Side-chain edits in a nanobody against a TfoX N-terminal domain-containing protein

The site on this TfoX N-terminal domain-containing protein posed a mixed chemical problem. Its largely helical surface placed carboxylates, which are costly to strip of water, beside nonpolar side chains, which favor burial.

Target sequence: MKTTPFLEYIVYDIFGEGEPITFRAMMGAHILYYEGKAFAILEDDELYFKGSKELADWYLSRGSKMFGYKKEGKDAHLYYFLVPSEIYEDRNSREEWLDVALSVAKLPGSRH

Starting nanobody: EVQLVESGGGLVQAGGSLRLSCVASGINANGNPMAWYRQPPGNERDWVATIVRTLLFYADSVKGRFTVSRDNAKNTLYLQMNSLEPEDTATYYCWDIKTNIWGQGTLVTVSS

Co-folded model of the target and the binder:
Amino acid sequence: MKTTPFLEYIVYDIFGEGEPITFRAMMGAHILYYEGKAFAILEDDELYFKGSKELADWYLSRGSKMFGYKKEGKDAHLYYFLVPSEIYEDRNSREEWLDVALSVAKLPGSRH
Amino acid sequence: EVQLVESGGGLVQAGGSLRLSCVASGINANGNPMAWYRQPPGNERDWVATIVRTLLFYADSVKGRFTVSRDNAKNTLYLQMNSLEPEDTATYYCWDIKTNIWGQGTLVTVSS
Repeated sequence: MKTTPFLEYIVYDIFGEGEPITFRAMMGAHILYYEGKAFAILEDDELYFKGSKELADWYLSRGSKMFGYKKEGKDAHLYYFLVPSEIYEDRNSREEWLDVALSVAKLPGSRH
Repeated sequence: EVQLVESGGGLVQAGGSLRLSCVASGINANGNPMAWYRQPPGNERDWVATIVRTLLFYADSVKGRFTVSRDNAKNTLYLQMNSLEPEDTATYYCWDIKTNIWGQGTLVTVSS
């Protein structure tokens, strides 16, 4: 499995080995899974948590942005949202943001 | 044995109110992210509301009519449903997102 220093920092230092987190490399990014459900994307040393159309205003009101990419030459977005810097320093904030992401990722029928 | 048990469902006239309860046993569900879902007859489960710590999120169809709350001393999650409409007829389930445990549901029938 190809890794990066940032991926290892996120998985092993920020969340820790006690969390049921796995990952896959995908075209310059990594997809993170919690108990087999996709909940985050890492790209270019940025971490994005899974959200939804319904949760977009909550994330955006906190200064977040949606994950963007090019699809067939056009801008496209996924409902994944940039985490705030406080999750790296404050365990309570980190747990809150993770819980919001998991509330979406664990839905029955949730896709990767 | 770990269980979530919903109660408070029943038959109610349109415009009426019901309060649903979800009692957790065999686990301490305090502080866990939890949600209410509903399954209308012959349809898939639909999201209703989610509580993550102090954060409350509601589906657009229920905003202003439904309120989620919890009583940590009773290990209980509540859903107060006001101004009920026939379209609210469904089996209502609570979900402990952290442990991925669902209740067995309580039926709410709203008659015209």

All structures were computed models of target and binder, and all binding outcomes were predictions drawn from them, not measurements. Numbering ran sequentially along each chain, not by an antibody scheme. Each round edited the best binder so far, called the parent sequence, and only improvements were carried forward.

In round 1, the Phe57Arg variant was predicted to bind far more loosely than the parent sequence. Phe57, in the binder's CDR2 loop, had rested against target Leu55 and Trp58, whereas the variant could not be placed reliably. A charged group probably suited this nonpolar patch poorly.

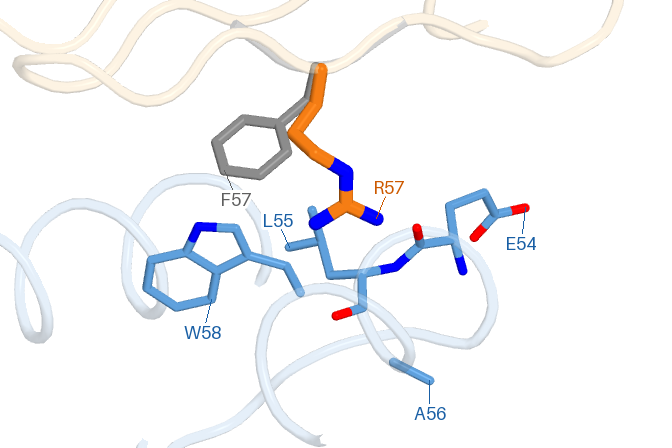
Phe57Arg overlaid on the parent pose, with the old side chain gray, the new one orange, and target Glu54, Leu55, Ala56 and Trp58 blue. Throughout, dashed lines are the polar contacts of just the one model drawn; only those that persist from model to model count as bonds in the text.

With Pro33Val, Arg53Asn and Leu55Pro in round 2, the complex was expected to form far less readily. Binder Pro33, in CDR1, had touched target Asp99. In CDR2, Arg53 had formed salt bridges with target Glu95 and Asp99, and binder Leu55 had lain against target Trp58 and Glu96. No dependable pose emerged, and the three effects could not be separated.

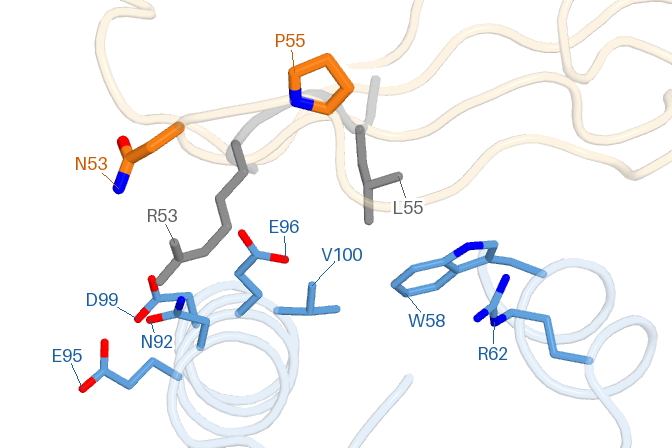
Arg53Asn and Leu55Pro near target Trp58, Glu95, Glu96 and Asp99.

Predicted binding after Thr50Ser, Arg53Tyr and Phe57Pro in round 3 was weaker. Thr50 in CDR2 had only grazed target Ser103, so removal of the arginine's charge or the phenylalanine's ring seemed the likelier cause, although the new contacts remained uncertain.

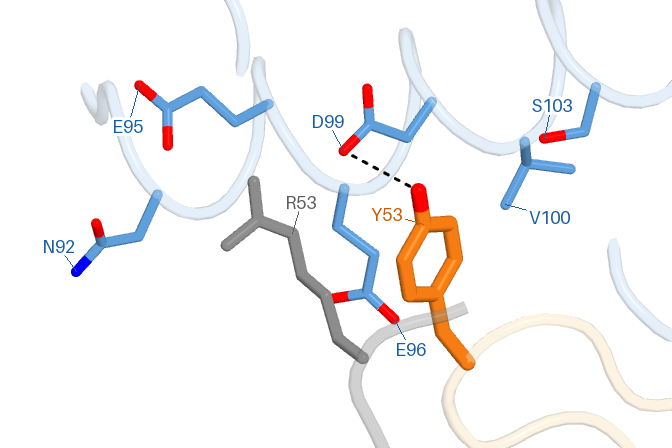
Arg53Tyr with target Asn92, Glu95, Glu96 and Asp99.

The computed outcome of Pro33Lys in round 4 was a large loss of binding. Lysine might in principle have paired with target Asp99, which the proline had touched, but no trustworthy arrangement was found. The position may have lacked room for a long side chain.

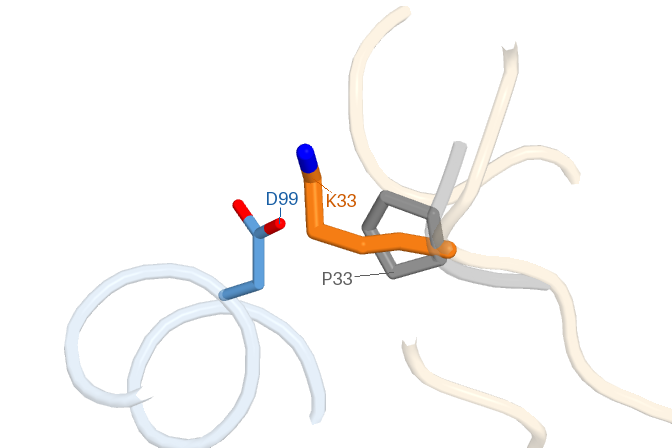
Pro33Lys overlaid on the parent pose beside target Asp99.

Round 5 introduced Phe57Tyr, which fell far short of the parent sequence in predicted binding. The edit added only a hydroxyl to the ring facing target Leu55 and Trp58, yet left the pose unresolved. Crowding, or the cost of burying a polar group, was a plausible reason.

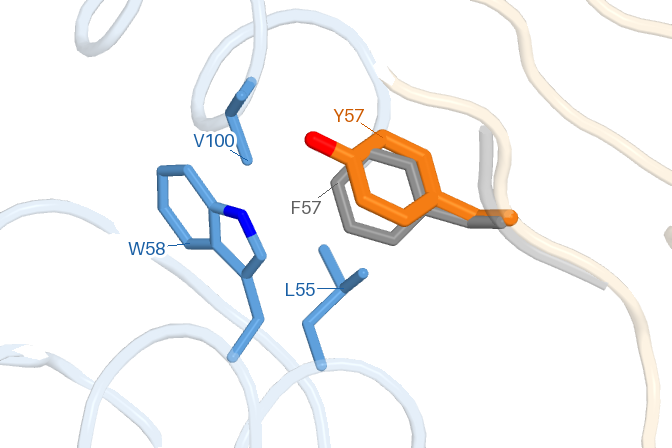
Phe57Tyr overlaid on the parent pose near target Leu55, Trp58 and Val100.

In round 6, the binder was altered by Pro33Lys, Arg53Asn and Leu55Tyr, and its modeled grip was greatly loosened. These positions had contacted target Trp58, Glu95, Glu96 and Asp99, and no replacement contacts could be assigned. Pro33Lys had been damaging alone, so the result said little about its companions.

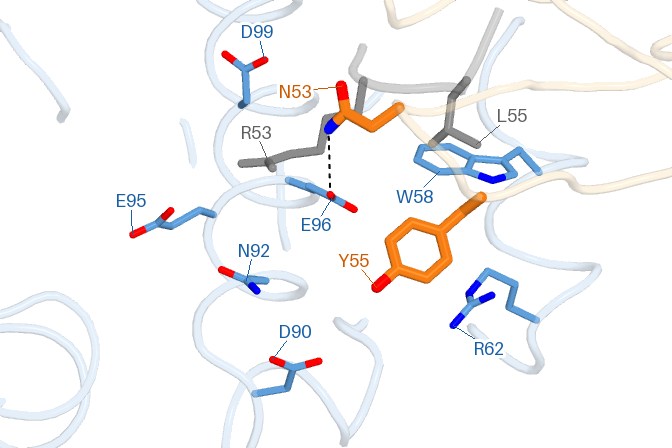
Arg53Asn and Leu55Tyr near target Trp58, Glu95, Glu96 and Asp99.

With Val52Thr in round 7, the binder was predicted to bind more tightly. Val52 in CDR2 had sat against target Asp99 and Val100, whereas threonine contacted and hydrogen-bonded to target Glu96. The pose shifted: binder Arg53 gave up both salt bridges but gained a backbone hydrogen bond to Glu96, binder Thr54 settled against the same glutamate, and Trp95 in CDR3 met target Ser103. A hydroxyl on a valine-sized side chain apparently suited this acidic surface. The variant became the parent sequence.

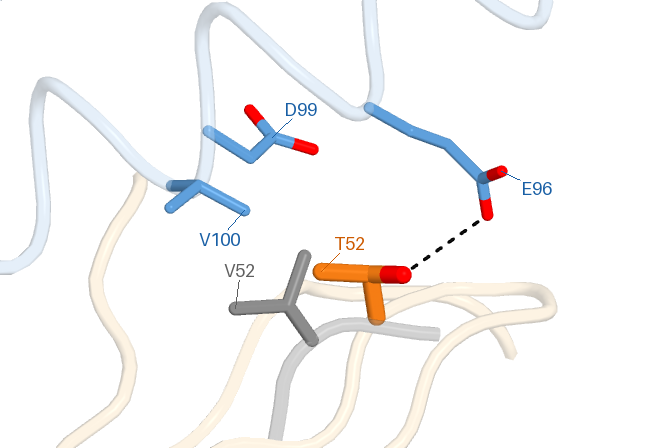
Val52Thr with target Glu96, Asp99 and Val100.

After Thr52Phe, Thr54Lys and Asn100Asp in round 8, the complex was expected to assemble far less readily. Both binder threonines had hydrogen-bonded to target Glu96, while Asn100 in CDR3 had just brushed target Lys106. The variant had no settled pose, possibly because both hydroxyls had given way to bulkier groups.

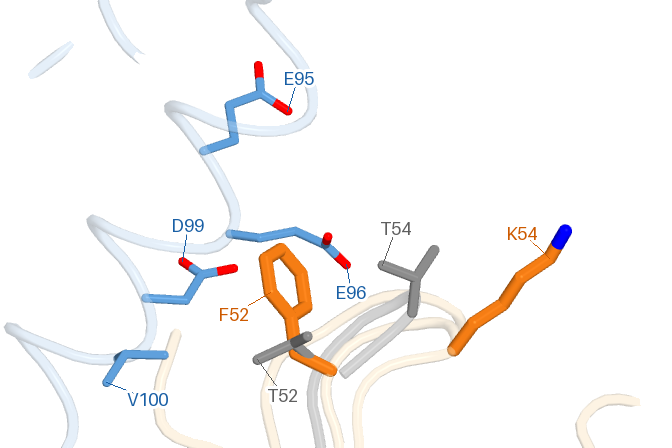
Thr52Phe and Thr54Lys overlaid on the parent pose near target Glu95, Glu96, Asp99 and Val100.

Modeled binding after Pro33Lys, Thr54Asn and Lys98Gln in round 9 was much weaker. Lys98 in CDR3 had made a salt bridge with target Asp99 and a backbone hydrogen bond to target Lys106. The edits removed that charge and a hydroxyl bonded to target Glu96, though Pro33Lys alone might have accounted for the loss. The new geometry was indeterminate.

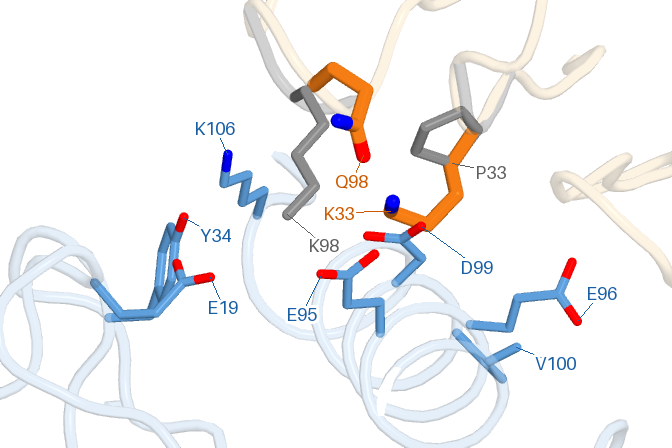
Pro33Lys and Lys98Gln overlaid on the parent pose near target Glu96, Asp99 and Lys106.

The predicted outcome of Phe57Met in round 10 was a loss of binding. In the parent sequence, the ring now lay against target Trp58 and Val100. Methionine reached target Leu55 instead, and Ile97 in CDR3 lost contact with target Leu102. A flexible nonpolar chain seemed only a partial substitute for the flat ring.

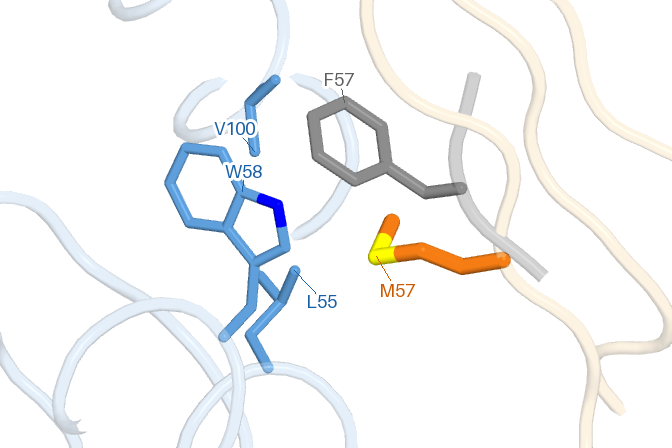
Phe57Met with target Leu55, Trp58 and Val100.

Round 11 combined Thr50Arg, Thr52Arg and Phe57Val, which greatly underperformed the parent sequence in the predictions. Long cations replaced small residues beside target Ser103 and Glu96, and the ring against target Trp58 was removed. No credible pose remained, suggesting that added positive charge could not make up for poor fit.

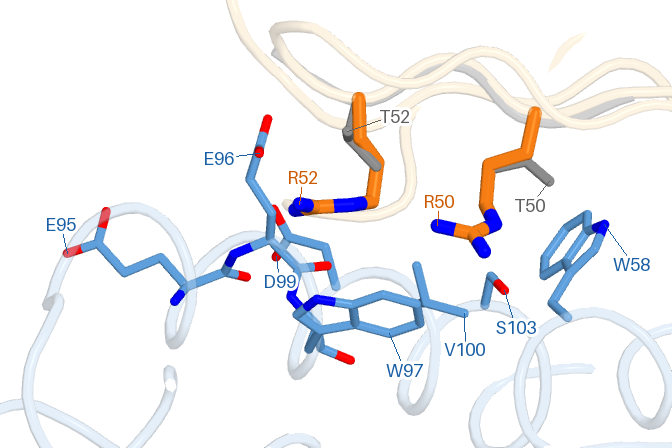
Thr52Arg and Thr50Arg overlaid on the parent pose near target Trp58, Glu96, Asp99 and Ser103.

In round 12, the binder was altered by Thr52His, and its predicted hold was loosened sharply. The hydroxyl bonded to target Glu96 was gone, and the histidine's contacts could not be established. Because histidine can also donate a hydrogen bond, its size or shape was probably the obstacle.

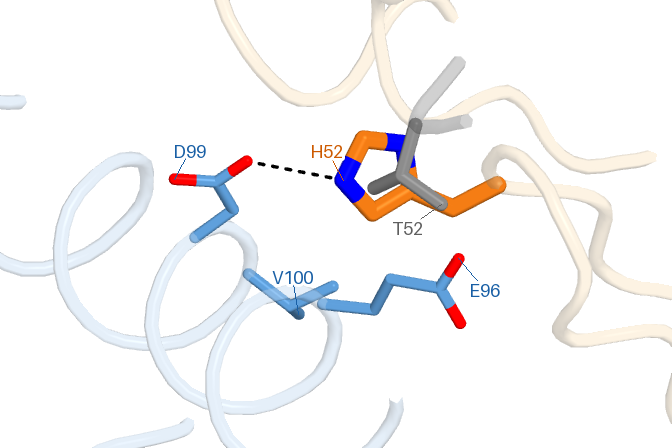
Thr52His with target Glu96, Asp99 and Val100.

Carrying Pro33Arg, Arg53Tyr and Tyr58Ile in round 13, the binder was predicted to bind much more loosely. Its Pro33 had touched target Asp99 and its Arg53 had met target Asn92 and Glu96, while Tyr58 in CDR2 had no consistent partner. The variant's placement was unreliable. A long cation at position 33 was again suspect, but its effect was not isolated.

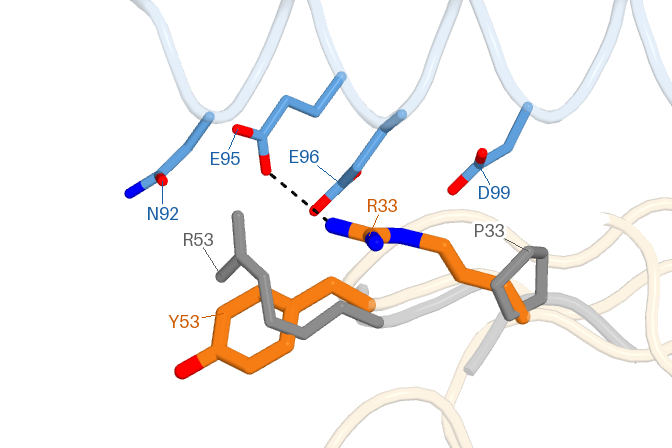
Arg53Tyr and Pro33Arg near target Asn92, Glu95, Glu96 and Asp99.

With Pro33Asn, Arg53Thr and Thr54Ser in round 14, the complex was expected to form far more readily. Binder Asn33 kept the contact with target Asp99 and added a hydrogen bond, as a short amide can. Binder Thr53 scarcely reached target Glu96, but the neighboring Ser54 preserved both backbone and side-chain hydrogen bonds to it. In the binder's framework, Trp47 gained contact with target Val104 and Asp60 gained a backbone hydrogen bond to target Glu54, while binder Trp95 exchanged target Lys106 for Leu102. Compact polar residues may have allowed better seating, though no single edit could be credited. All three entered the parent sequence.

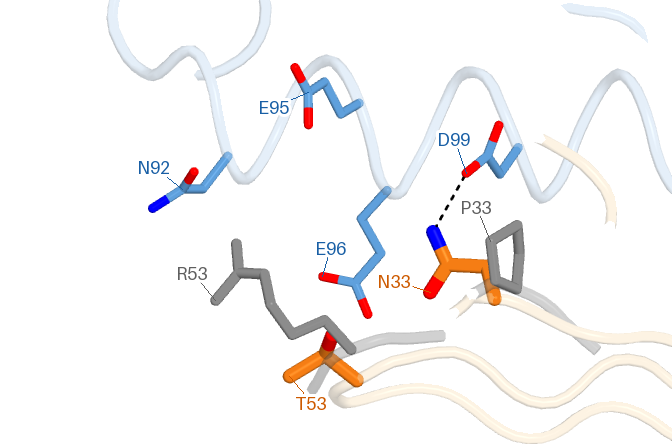
Pro33Asn and Arg53Thr near target Asn92, Glu95, Glu96 and Asp99.

Computed binding after Asn33Val, Leu55Pro and Asn100Asp in round 15 was far weaker. Binder Val33 touched target Asp99 and Val100 without a hydrogen bond. Binder Pro55 stayed against target Trp58 and Trp97 but, having no backbone NH, lost leucine's hydrogen bond to target Glu96. Binder Asp100 lacked the asparagine's faint contacts with target Glu35 and Lys37. The pose shifted, and although binder Thr53 gained a hydrogen bond to Glu96, binder Tyr37 and Thr50 lost theirs to target Ser103. The thinner polar network plausibly explained the decline.

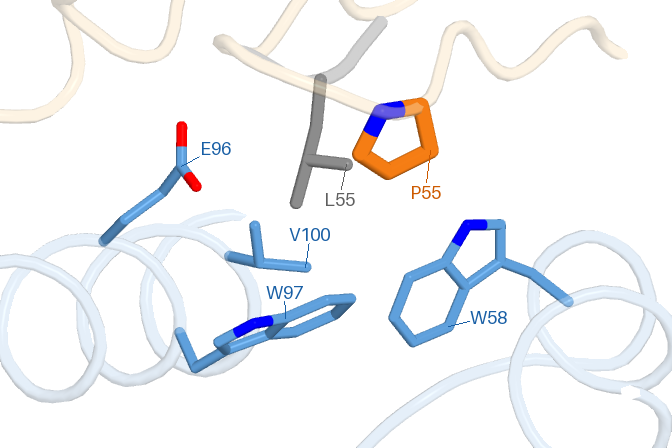
Leu55Pro with target Trp58, Glu96, Trp97 and Val100.

The predicted outcome of Ser54Gly, Leu55Met and Phe57Lys in round 16 was a large loss of binding. The edits removed a hydroxyl bonded to target Glu96, replaced the leucine beside target Trp58 and Trp97, and put a charge where the ring had covered target Leu55, Trp58 and Val100. No clear pose resulted. This echoed Phe57Arg, although any of the three could have contributed.

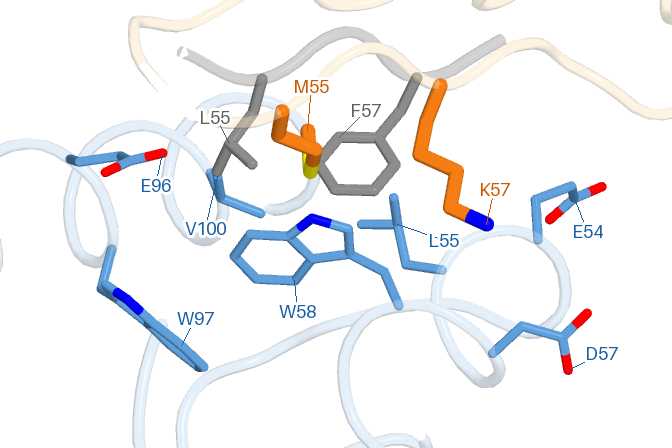
Leu55Met and Phe57Lys near target Leu55, Trp58, Glu96, Trp97 and Val100.

The best design overall came from round 14 and carried Pro33Asn, Val52Thr, Arg53Thr and Thr54Ser. It was predicted to bind far better than the starting nanobody, with moderate confidence in the modeled interface.

Final sequence: EVQLVESGGGLVQAGGSLRLSCVASGINANGNNMAWYRQPPGNERDWVATITTSLLFYADSVKGRFTVSRDNAKNTLYLQMNSLEPEDTATYYCWDIKTNIWGQGTLVTVSS

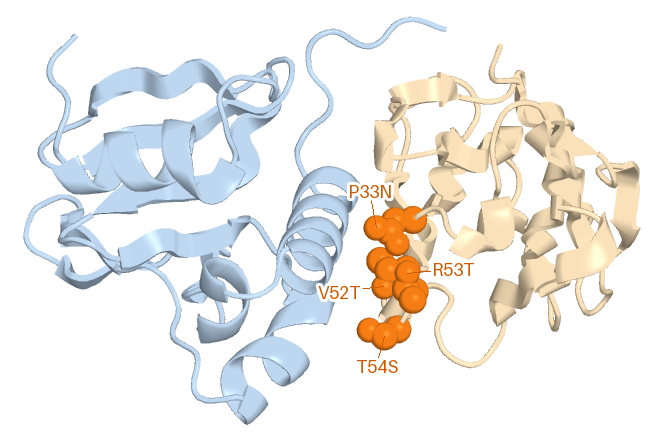
The whole final complex, with the target pale blue, the binder pale orange and the side chains that differ from the start as orange spheres.

The predictions favored short, neutral hydrogen-bond donors facing the target's acidic helix: binder Asn33 at target Asp99, and binder Thr52, Ser54 and the Leu55 backbone at target Glu96. The starting salt bridges of binder Arg53 were dispensable. The nonpolar patch around target Trp58 favored leucine at binder position 55 and phenylalanine at 57, where every replacement tried fared worse. Binder Tyr37 and Thr50 supplied hydrogen bonds to target Ser103, and binder Trp47, Trp95 and Ile97 extended the packing, though none was tested alone. The predictions argued against long cations at binder position 33, bulk at 52 and polar or charged groups at 57, and, from combined edits only, against proline at 55.